# Reshaping a minibinder against thioredoxin, side chain by side chain

A tryptophan sits immediately ahead of the Cys-Gly-Pro-Cys motif that thioredoxins use to reduce disulfide bonds. Our target is a thioredoxin from Catellatospora, and the binder is an 87-residue miniprotein.

Target sequence: MGTVEFTTDNFVEQTSGEGITFIDFWAEWCGPCKRFAPVYERAAESHPDITFGKVDTEAQQELAAMFNIQSIPTIMAIRDDVVVYSEPGAMPDAAFTDLIKKVREIDPERLKAAKTEHEDHAH

Starting binder: DFKLYTVREYIRMQATSKPASLSRRQLIRRIRFLKRYLKYLKLGEEERKNTKGDVKFMKDILKQVRRMVKEAKIREARERKTGGASQ

A model of the two together, with the target as the first chain:
Amino acid sequence: MGTVEFTTDNFVEQTSGEGITFIDFWAEWCGPCKRFAPVYERAAESHPDITFGKVDTEAQQELAAMFNIQSIPTIMAIRDDVVVYSEPGAMPDAAFTDLIKKVREIDPERLKAAKTEHEDHAH
Amino acid sequence: DFKLYTVREYIRMQATSKPASLSRRQLIRRIRFLKRYLKYLKLGEEERKNTKGDVKFMKDILKQVRRMVKEAKIREARERKTGGASQ
Repeated sequence: MGTVEFTTDNFVEQTSGEGITFIDFWAEWCGPCKRFAPVYERAAESHPDITFGKVDTEAQQELAAMFNIQSIPTIMAIRDDVVVYSEPGAMPDAAFTDLIKKVREIDPERLKAAKTEHEDHAH
Repeated sequence: DFKLYTVREYIRMQATSKPASLSRRQLIRRIRFLKRYLKYLKLGEEERKNTKGDVKFMKDILKQVRRMVKEAKIREARERKTGGASQ
């Protein structure tokens, strides 16, 4: 229904399984984060089938360090256990609405392919 | 060209990056997160039926991060000896 606070304790549960989850990595001192917050919250009200999580990077320093968050806000999108978007930058309503649409429209076969491909990332 | 990563692969890429820049405490916190994720995978969800490959994957990541902790411990000990002497 609104946004959900993500912590180290609930992150895995909140980001696993079927469905779409967005994550807004933010901090109180971040002006662009505060400007983006109402955009994010309005999207959460408009898309009750999607989970909109927020990670306060000052309170959740382990999560920020785990994901190497070096610029805020950073917006991440996960669909069906696949990370489909992870970029820094606040965005206006129109751009975020378009991103949500794109995440909903991702070809399920690409998601399946991502799930079956790896174990073998030879580097 | 855009490549999608599973959450577990994304976590691997992030957890093992920049090992030299992280303190031992930060790396131990990564281990705690990874253990929590491993516990989640082992318990299995209805929508996550096969976890053997995922469990092995996370165990391998844990092994690598534990090695990074050992190296950080050595590095911190060297810095205390040289830093304490020079400051």

None of these binders has been made or assayed, so every structure and outcome here is a computed prediction.

At the start, the binder's short opening strand pairs with the target's strand at V83. Its first helix covers a hydrophobic patch formed by target M66, F67, M76 and I78, and its second reaches toward target F11 and V12. In each trial, a script makes one or more substitutions in the parent, the best binder so far.

## 1. R8→K

In the binder's first helix, R8 forms a salt bridge with target E119. The lysine version outperforms the parent in silico and takes its place.

K8 has no lasting target contact, so the salt bridge appears dispensable. Binder Q14 now meets target M66, while binder Y10 packs less against target S86. These small shifts do not clearly explain the gain.

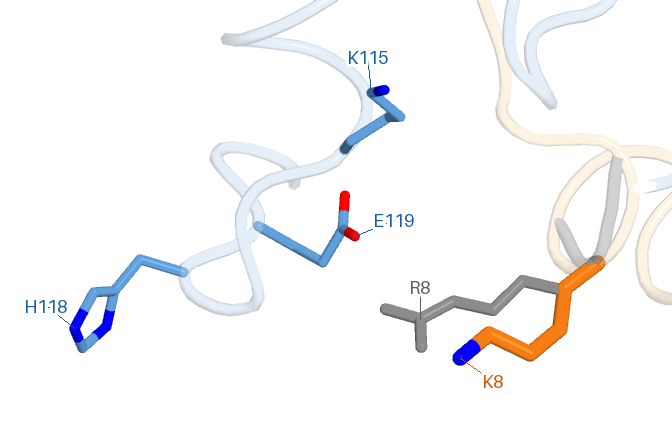
R8→K near target K115, H118 and E119, with the old side chain in gray, the new one in orange and target residues in blue. The close-ups each come from a single predicted structure, whose polar contacts are dashed; only those that persist from model to model count as bonds in the text.

## 2. S23→R

S23, in the binder's second helix, makes no steady contact with the target. With arginine here, the design outperforms the parent in silico, and the substitution is kept.

R23 finds no stable partner either. A distant contact appears between binder T6 and target H118, but the cause of the improvement is unclear.

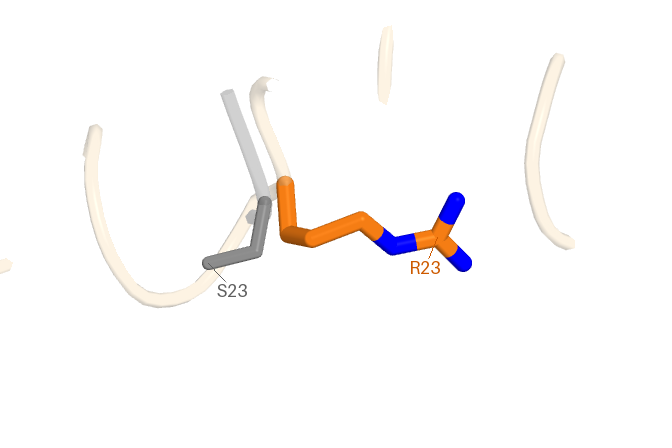
S23→R, with no target residue close enough to be drawn.

## 3. R29→K

Farther along that helix, binder R29 hydrogen-bonds to target Q61 and lies against Q61, E62 and A65. The computed result is about a tie, so the parent stays.

Lysine reproduces all these contacts, suggesting that either long, positive side chain will serve.

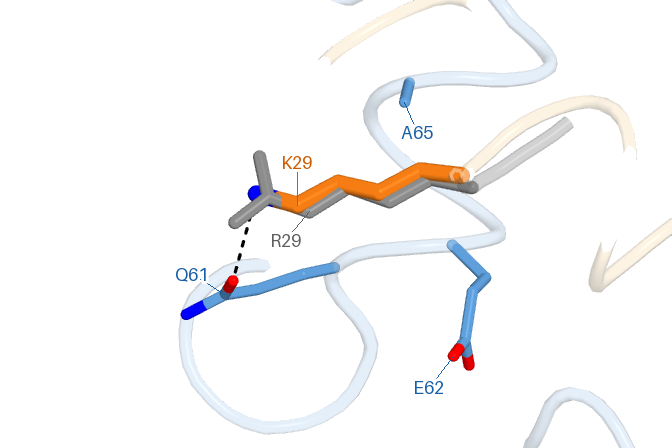
R29→K beside target Q61, E62 and A65.

## 4. Q14→M + L41→S + A85→G

Binder Q14 rests against target M66 and F67, whereas L41, in a loop, and A85, in the third helix, have no regular target contact. This combination underperforms badly in silico and is dropped.

The complex cannot be placed with confidence, leaving no contacts to interpret and no way to single out a culprit.

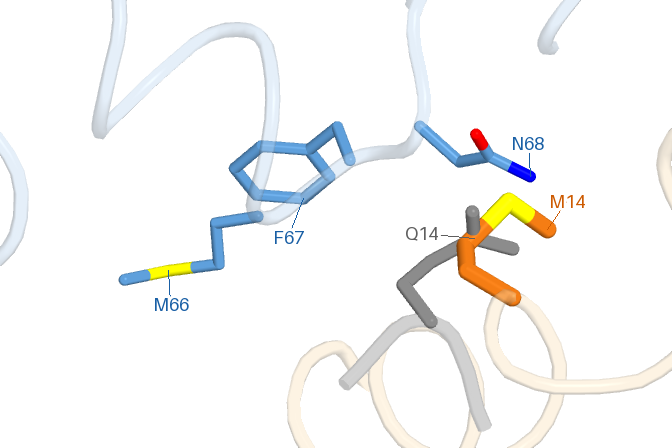
Q14→M with target M66, F67 and N68.

## 5. F2→Y + R12→W + A15→I

Binder F2 lies against target V84 and Y85, and its backbone hydrogen-bonds to target R110. In the first helix, R12 has no steady partner and A15 touches target M66. In silico, the variant underperforms by a wide margin.

Y2 keeps the backbone bond but loses the ring packing. W12 gains nothing, I15 still touches M66, and binder Q14 leaves that methionine. The lost packing may matter, though all three substitutions remain suspects.

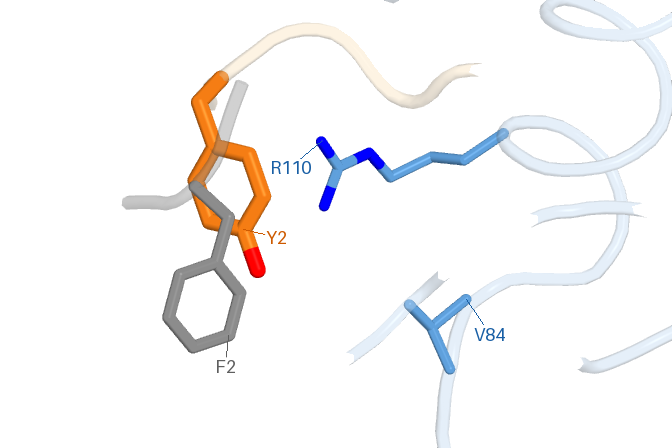
F2→Y near target V84 and R110, with the old binder laid onto the new pose.

## 6. E9→G

E9, in the binder's first helix, leans against target H118. Glycine underperforms the parent in silico.

G9 only grazes the histidine. Binder Q14 also loses target M66, and binder R36 loses a salt bridge to target E62. Glycine offers no side chain for packing and tends to loosen helices, and either effect could contribute.

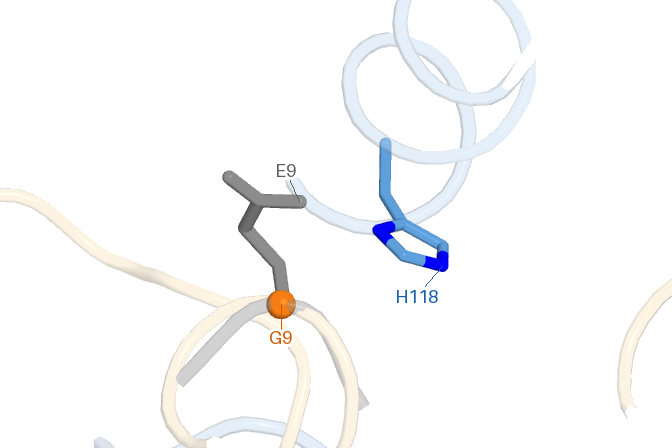
E9→G beside target H118.

## 7. V7→T + Q26→E + F33→L

Binder V7 nestles against target I78 and D81, with a backbone hydrogen bond to D81. In the second helix, Q26 brushes target A65, and F33 contacts target F11, L63 and M66. Together the substitutions underperform heavily in silico.

T7 keeps the backbone bond and adds another hydrogen bond to the D81 backbone, but loses the packing. E26 has no steady partner, and L33 holds target E62 and M66 while giving up F11 and L63. Weaker hydrophobic contact is a plausible cause, without pointing to any one substitution.

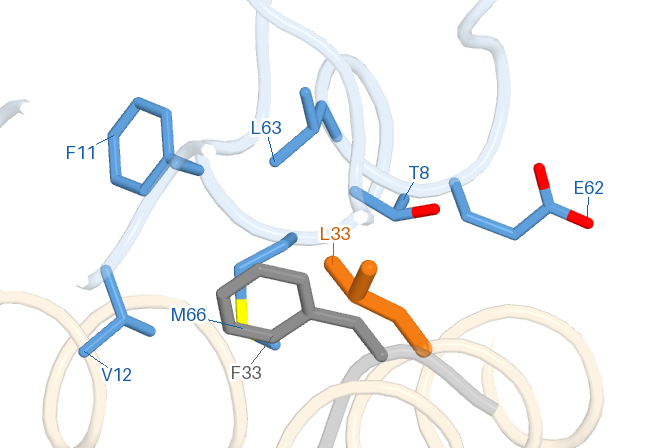
F33→L among target T8, F11, V12, E62, L63 and M66.

## 8. P19→S + N50→D

Binder P19, in the second helix, just skims target N68 and Q70, and N50, in the third, has no settled contact. The pair outperforms the parent in silico, and both carry forward.

The binder shifts its pose. S19 makes no steady contact, while D50 hydrogen-bonds to the backbone of target G31, between the cysteines, where a carboxylate can accept a bond from an amide NH. Binder V7 gains target F67, Q14 moves from target M66 to N68, and R23 bonds to the backbone of target A65. Binder F2 loses target V84, and Y10 loses its hydrogen bond to target S86. The new arrangement probably helps, but the two substitutions cannot be credited separately.

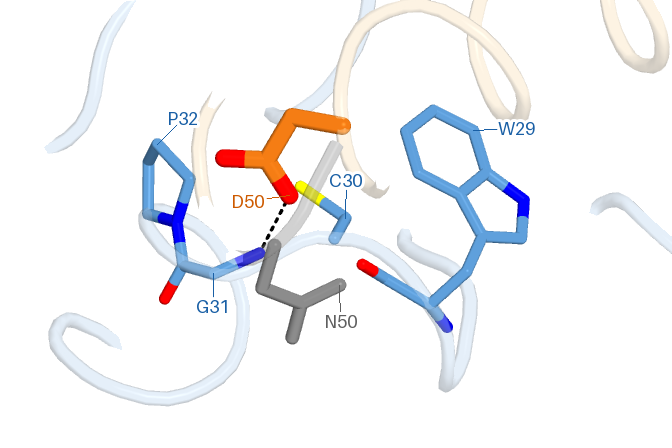
N50→D near target W29, C30, G31 and P32, with the old binder laid onto the new pose.

## 9. F2→I + Q14→M + D54→S

In this parent, binder F2 bonds through its backbone to target R110, Q14 touches and hydrogen-bonds to target N68, and D54, in the third helix, rests against the tryptophan, target W29. The design underperforms sharply in silico.

I2 retains the backbone bond, M14 turns to target M66 and F67, and S54 loses W29. The pose moves, separating binder V7 from target F67 and binder R23 from target A65. Giving up the previous trial's arrangement may account for the drop.

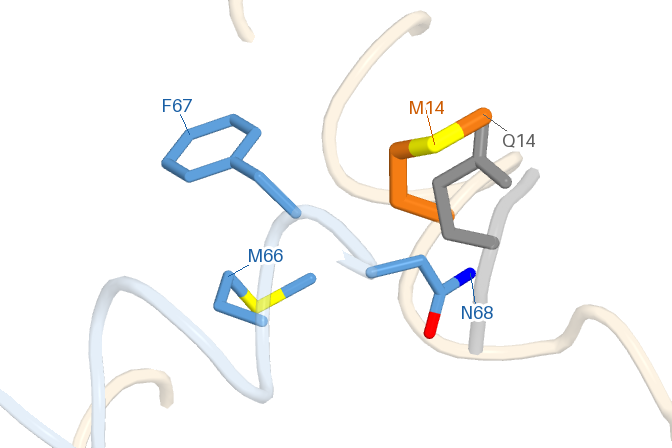
Q14→M with target M66, F67 and N68.

## 10. Q14→M

Here only binder Q14, the partner of target N68, changes. On its own, methionine underperforms in silico.

M14 again settles against target M66 and F67, and the shifted pose again costs the V7–F67 and R23–A65 contacts. Binder F2 regains target V84 and Y10 regains its bond to target S86, without making up the difference. Methionine lacks glutamine's hydrogen-bonding amide and seems to draw the binder toward a less favorable pose.

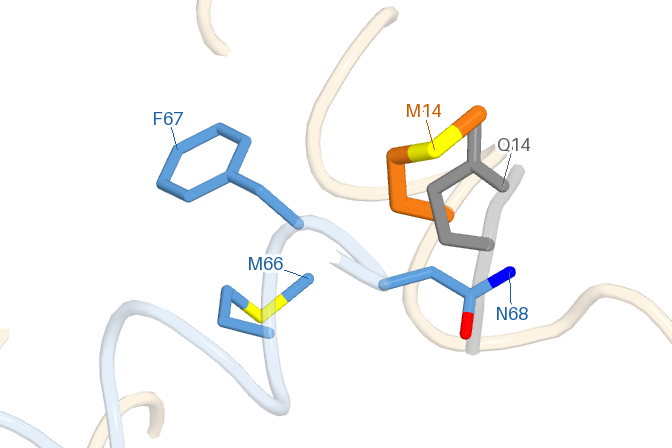
Q14→M as a single substitution, near target M66, F67 and N68.

## 11. E9→G + Q14→M

Binder E9 now makes only glancing contact with target A114, while Q14 holds target N68. Changing both gives a design that underperforms severely in silico.

G9 grazes target H118, M14 contacts target F67, and the pose shifts with the same losses at binder V7 and R23. The drop exceeds that of Q14→M alone. Since E9 had little contact to lose, glycine's effect on the helix is a likely extra cost.

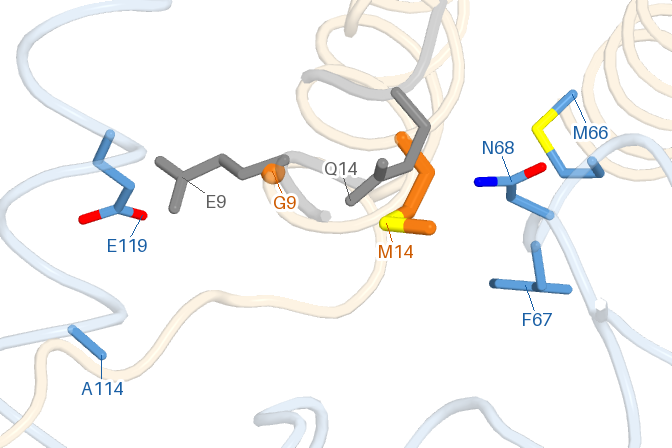
Q14→M and E9→G with target M66, F67, N68, A114 and E119.

## 12. E46→K

In the binder's third helix, E46 forms a salt bridge with target R35. Reversing the charge underperforms the parent in silico.

K46 finds no partner, nearby binder K49 leaves target W29, and R23 loses packing against target A65. With K34 and R35, this part of the target is positive, so lysine probably trades attraction for repulsion.

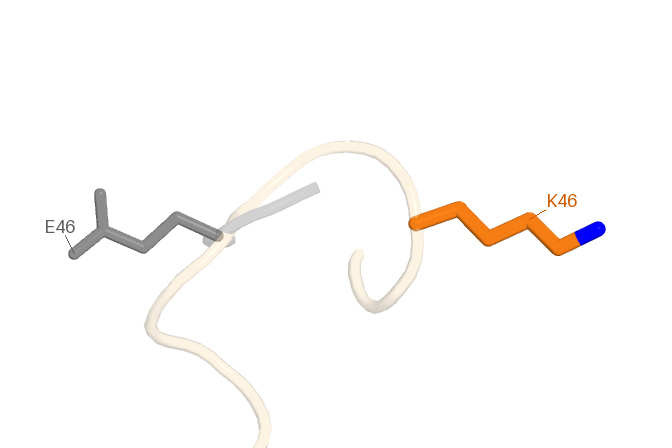
E46→K, with the old binder laid onto the new pose and no target residue close enough to be drawn.

## 13. L22→K + L41→S + D54→S

Neither L22, in the binder's second helix, nor loop residue L41 has a steady target contact, and D54 touches target W29. This set outperforms the parent in silico and replaces it.

K22 and S41 remain without partners. S54 keeps W29, and binder F57 joins it there. Binder Y10 recovers its hydrogen bond to target S86, while binder K56 loses a salt bridge to target E58. Fuller coverage of the tryptophan may help, though no substitution is isolated. L41→S and D54→S each appeared in a losing set earlier, a reminder that a group's result is no verdict on each member.

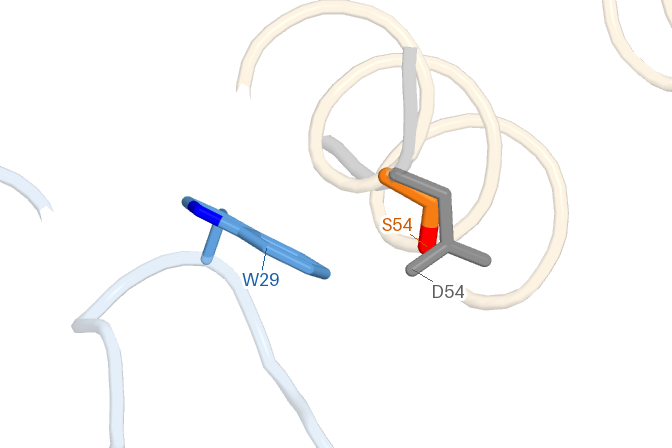
D54→S beside target W29.

## 14. E9→D

Binder E9 once more lies against target H118. Aspartate comes out roughly level in silico, and the parent is retained.

D9 keeps that contact and adds a hydrogen bond to the histidine, while binder Y10 loses its bond to target S86. The changes may offset each other.

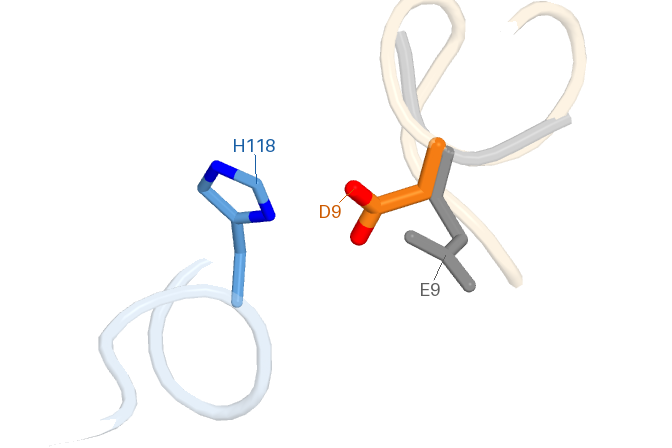
E9→D beside target H118.

## 15. I11→R + E46→D + Q64→N

Binder I11, in the first helix, covers target M66 and F67. In the third, E46 pairs with target R35, and Q64 spans target Q61, E62 and A65. In silico, the trio underperforms.

R11 retains only F67, D46 loses the salt bridge, and N64 reaches only A65. The Q14–N68 hydrogen bond and K49–W29 contact also disappear. A charge on the hydrophobic patch or the shortened side chains could be responsible.

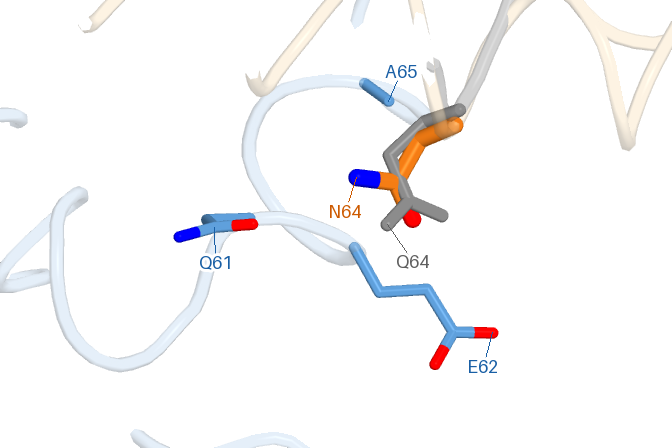
Q64→N near target Q61, E62 and A65.

## 16. G53→W + D60→L + I61→Y

Along the binder's third helix, G53 is at the edge of target W29, D60 hydrogen-bonds to target Q61, and I61 touches target A64 and A65. The variant underperforms steeply in silico.

W53 contacts target W29 and E58, and L60 touches Q61 without the hydrogen bond. Y61 reaches target A65, N68 and Q70, bonding to N68. However, binder K49 loses W29 and D50 loses its bond to target G31. The added bulk may pry the helix away from the cysteine motif.

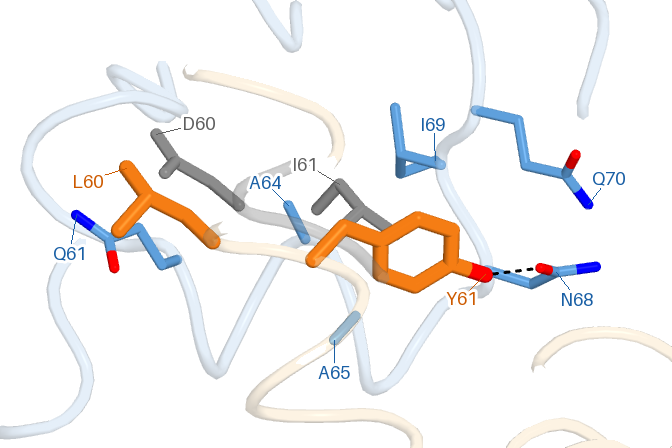
I61→Y and D60→L among target Q61, A64, A65, N68, I69 and Q70.

## 17. V7→G

Binder V7 sits among target F67, I78, D81 and V83, its backbone bonded to D81. Glycine underperforms by a large margin in silico.

The backbone bond survives, but all the side-chain packing goes. Together with the packing lost by threonine in trial 7, this suggests a pocket that needs nonpolar filling, although glycine may also weaken the helix.

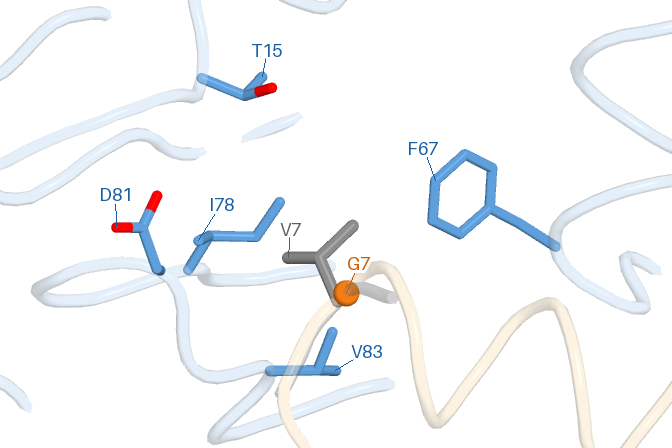
V7→G with target T15, F67, I78, D81 and V83.

## 18. I11→Q + D50→G

Binder I11 contacts target M66 and F67, and D50 bonds to the backbone of target G31. The pair underperforms the parent in silico.

Q11, like arginine before it, keeps F67 but loses M66. G50 gives up the hydrogen bond and merely brushes target W29, and the E46–R35 and K49–W29 contacts vanish too. Either substitution could explain the decline.

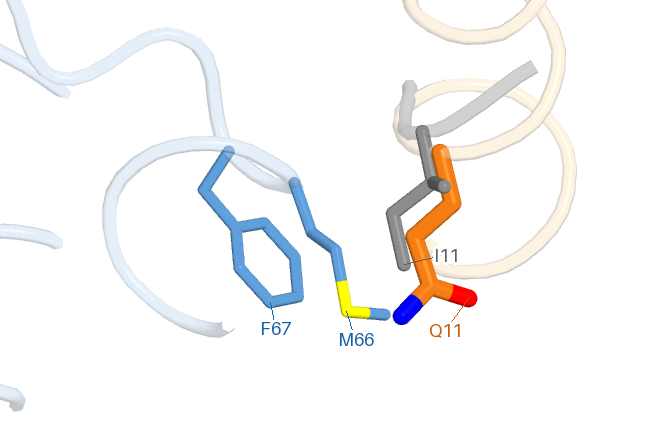
I11→Q beside target M66 and F67.

## What this thioredoxin wants from a binder

The best design comes from trial 13 and carries R8→K + P19→S + L22→K + S23→R + L41→S + N50→D + D54→S. It far outperforms the starting binder in silico, with a confidently predicted interface.

Final binder: DFKLYTVKEYIRMQATSKSASKRRRQLIRRIRFLKRYLKYSKLGEEERKDTKGSVKFMKDILKQVRRMVKEAKIREARERKTGGASQ

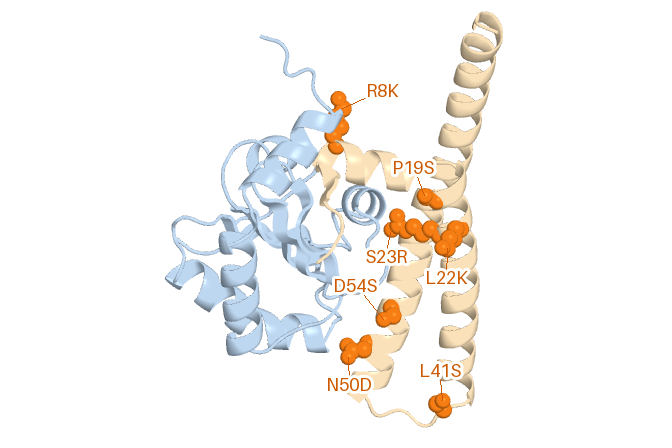
The final complex, with the target in pale blue, the binder in pale orange and side chains that differ from the start as orange spheres.

The predictions favor a nonpolar anchor on the target's M66, F67, M76, I78 and V83 patch, supplied by binder V7, Y10 and I11. Valine at position 7 has the most direct support. Next to it, binder Y5 pairs through its backbone with target V83, while F2 and L4 cover target V84.

At the patch's edge, the predictions favor hydrogen-bonding side chains: binder Q14 meets target N68, R23 reaches N68 and the backbones of A65 and I69, and R30 holds target Q70.

Near the cysteines, they favor acidic groups with enough reach, binder E46 for target R35 and D50 for the target G31 backbone. Binder K49, S54 and aromatic F57 surround target W29, and D60, I61 and Q64 continue along target Q61 to A65.

The predictions argue against glycine at binder positions 7 and 9, methionine at 14 and lysine at 46. With less certainty, because these came in groups, they also disfavor polar residues at 7 and 11, shorter side chains at 46 and 64, and added bulk at 53 and 61.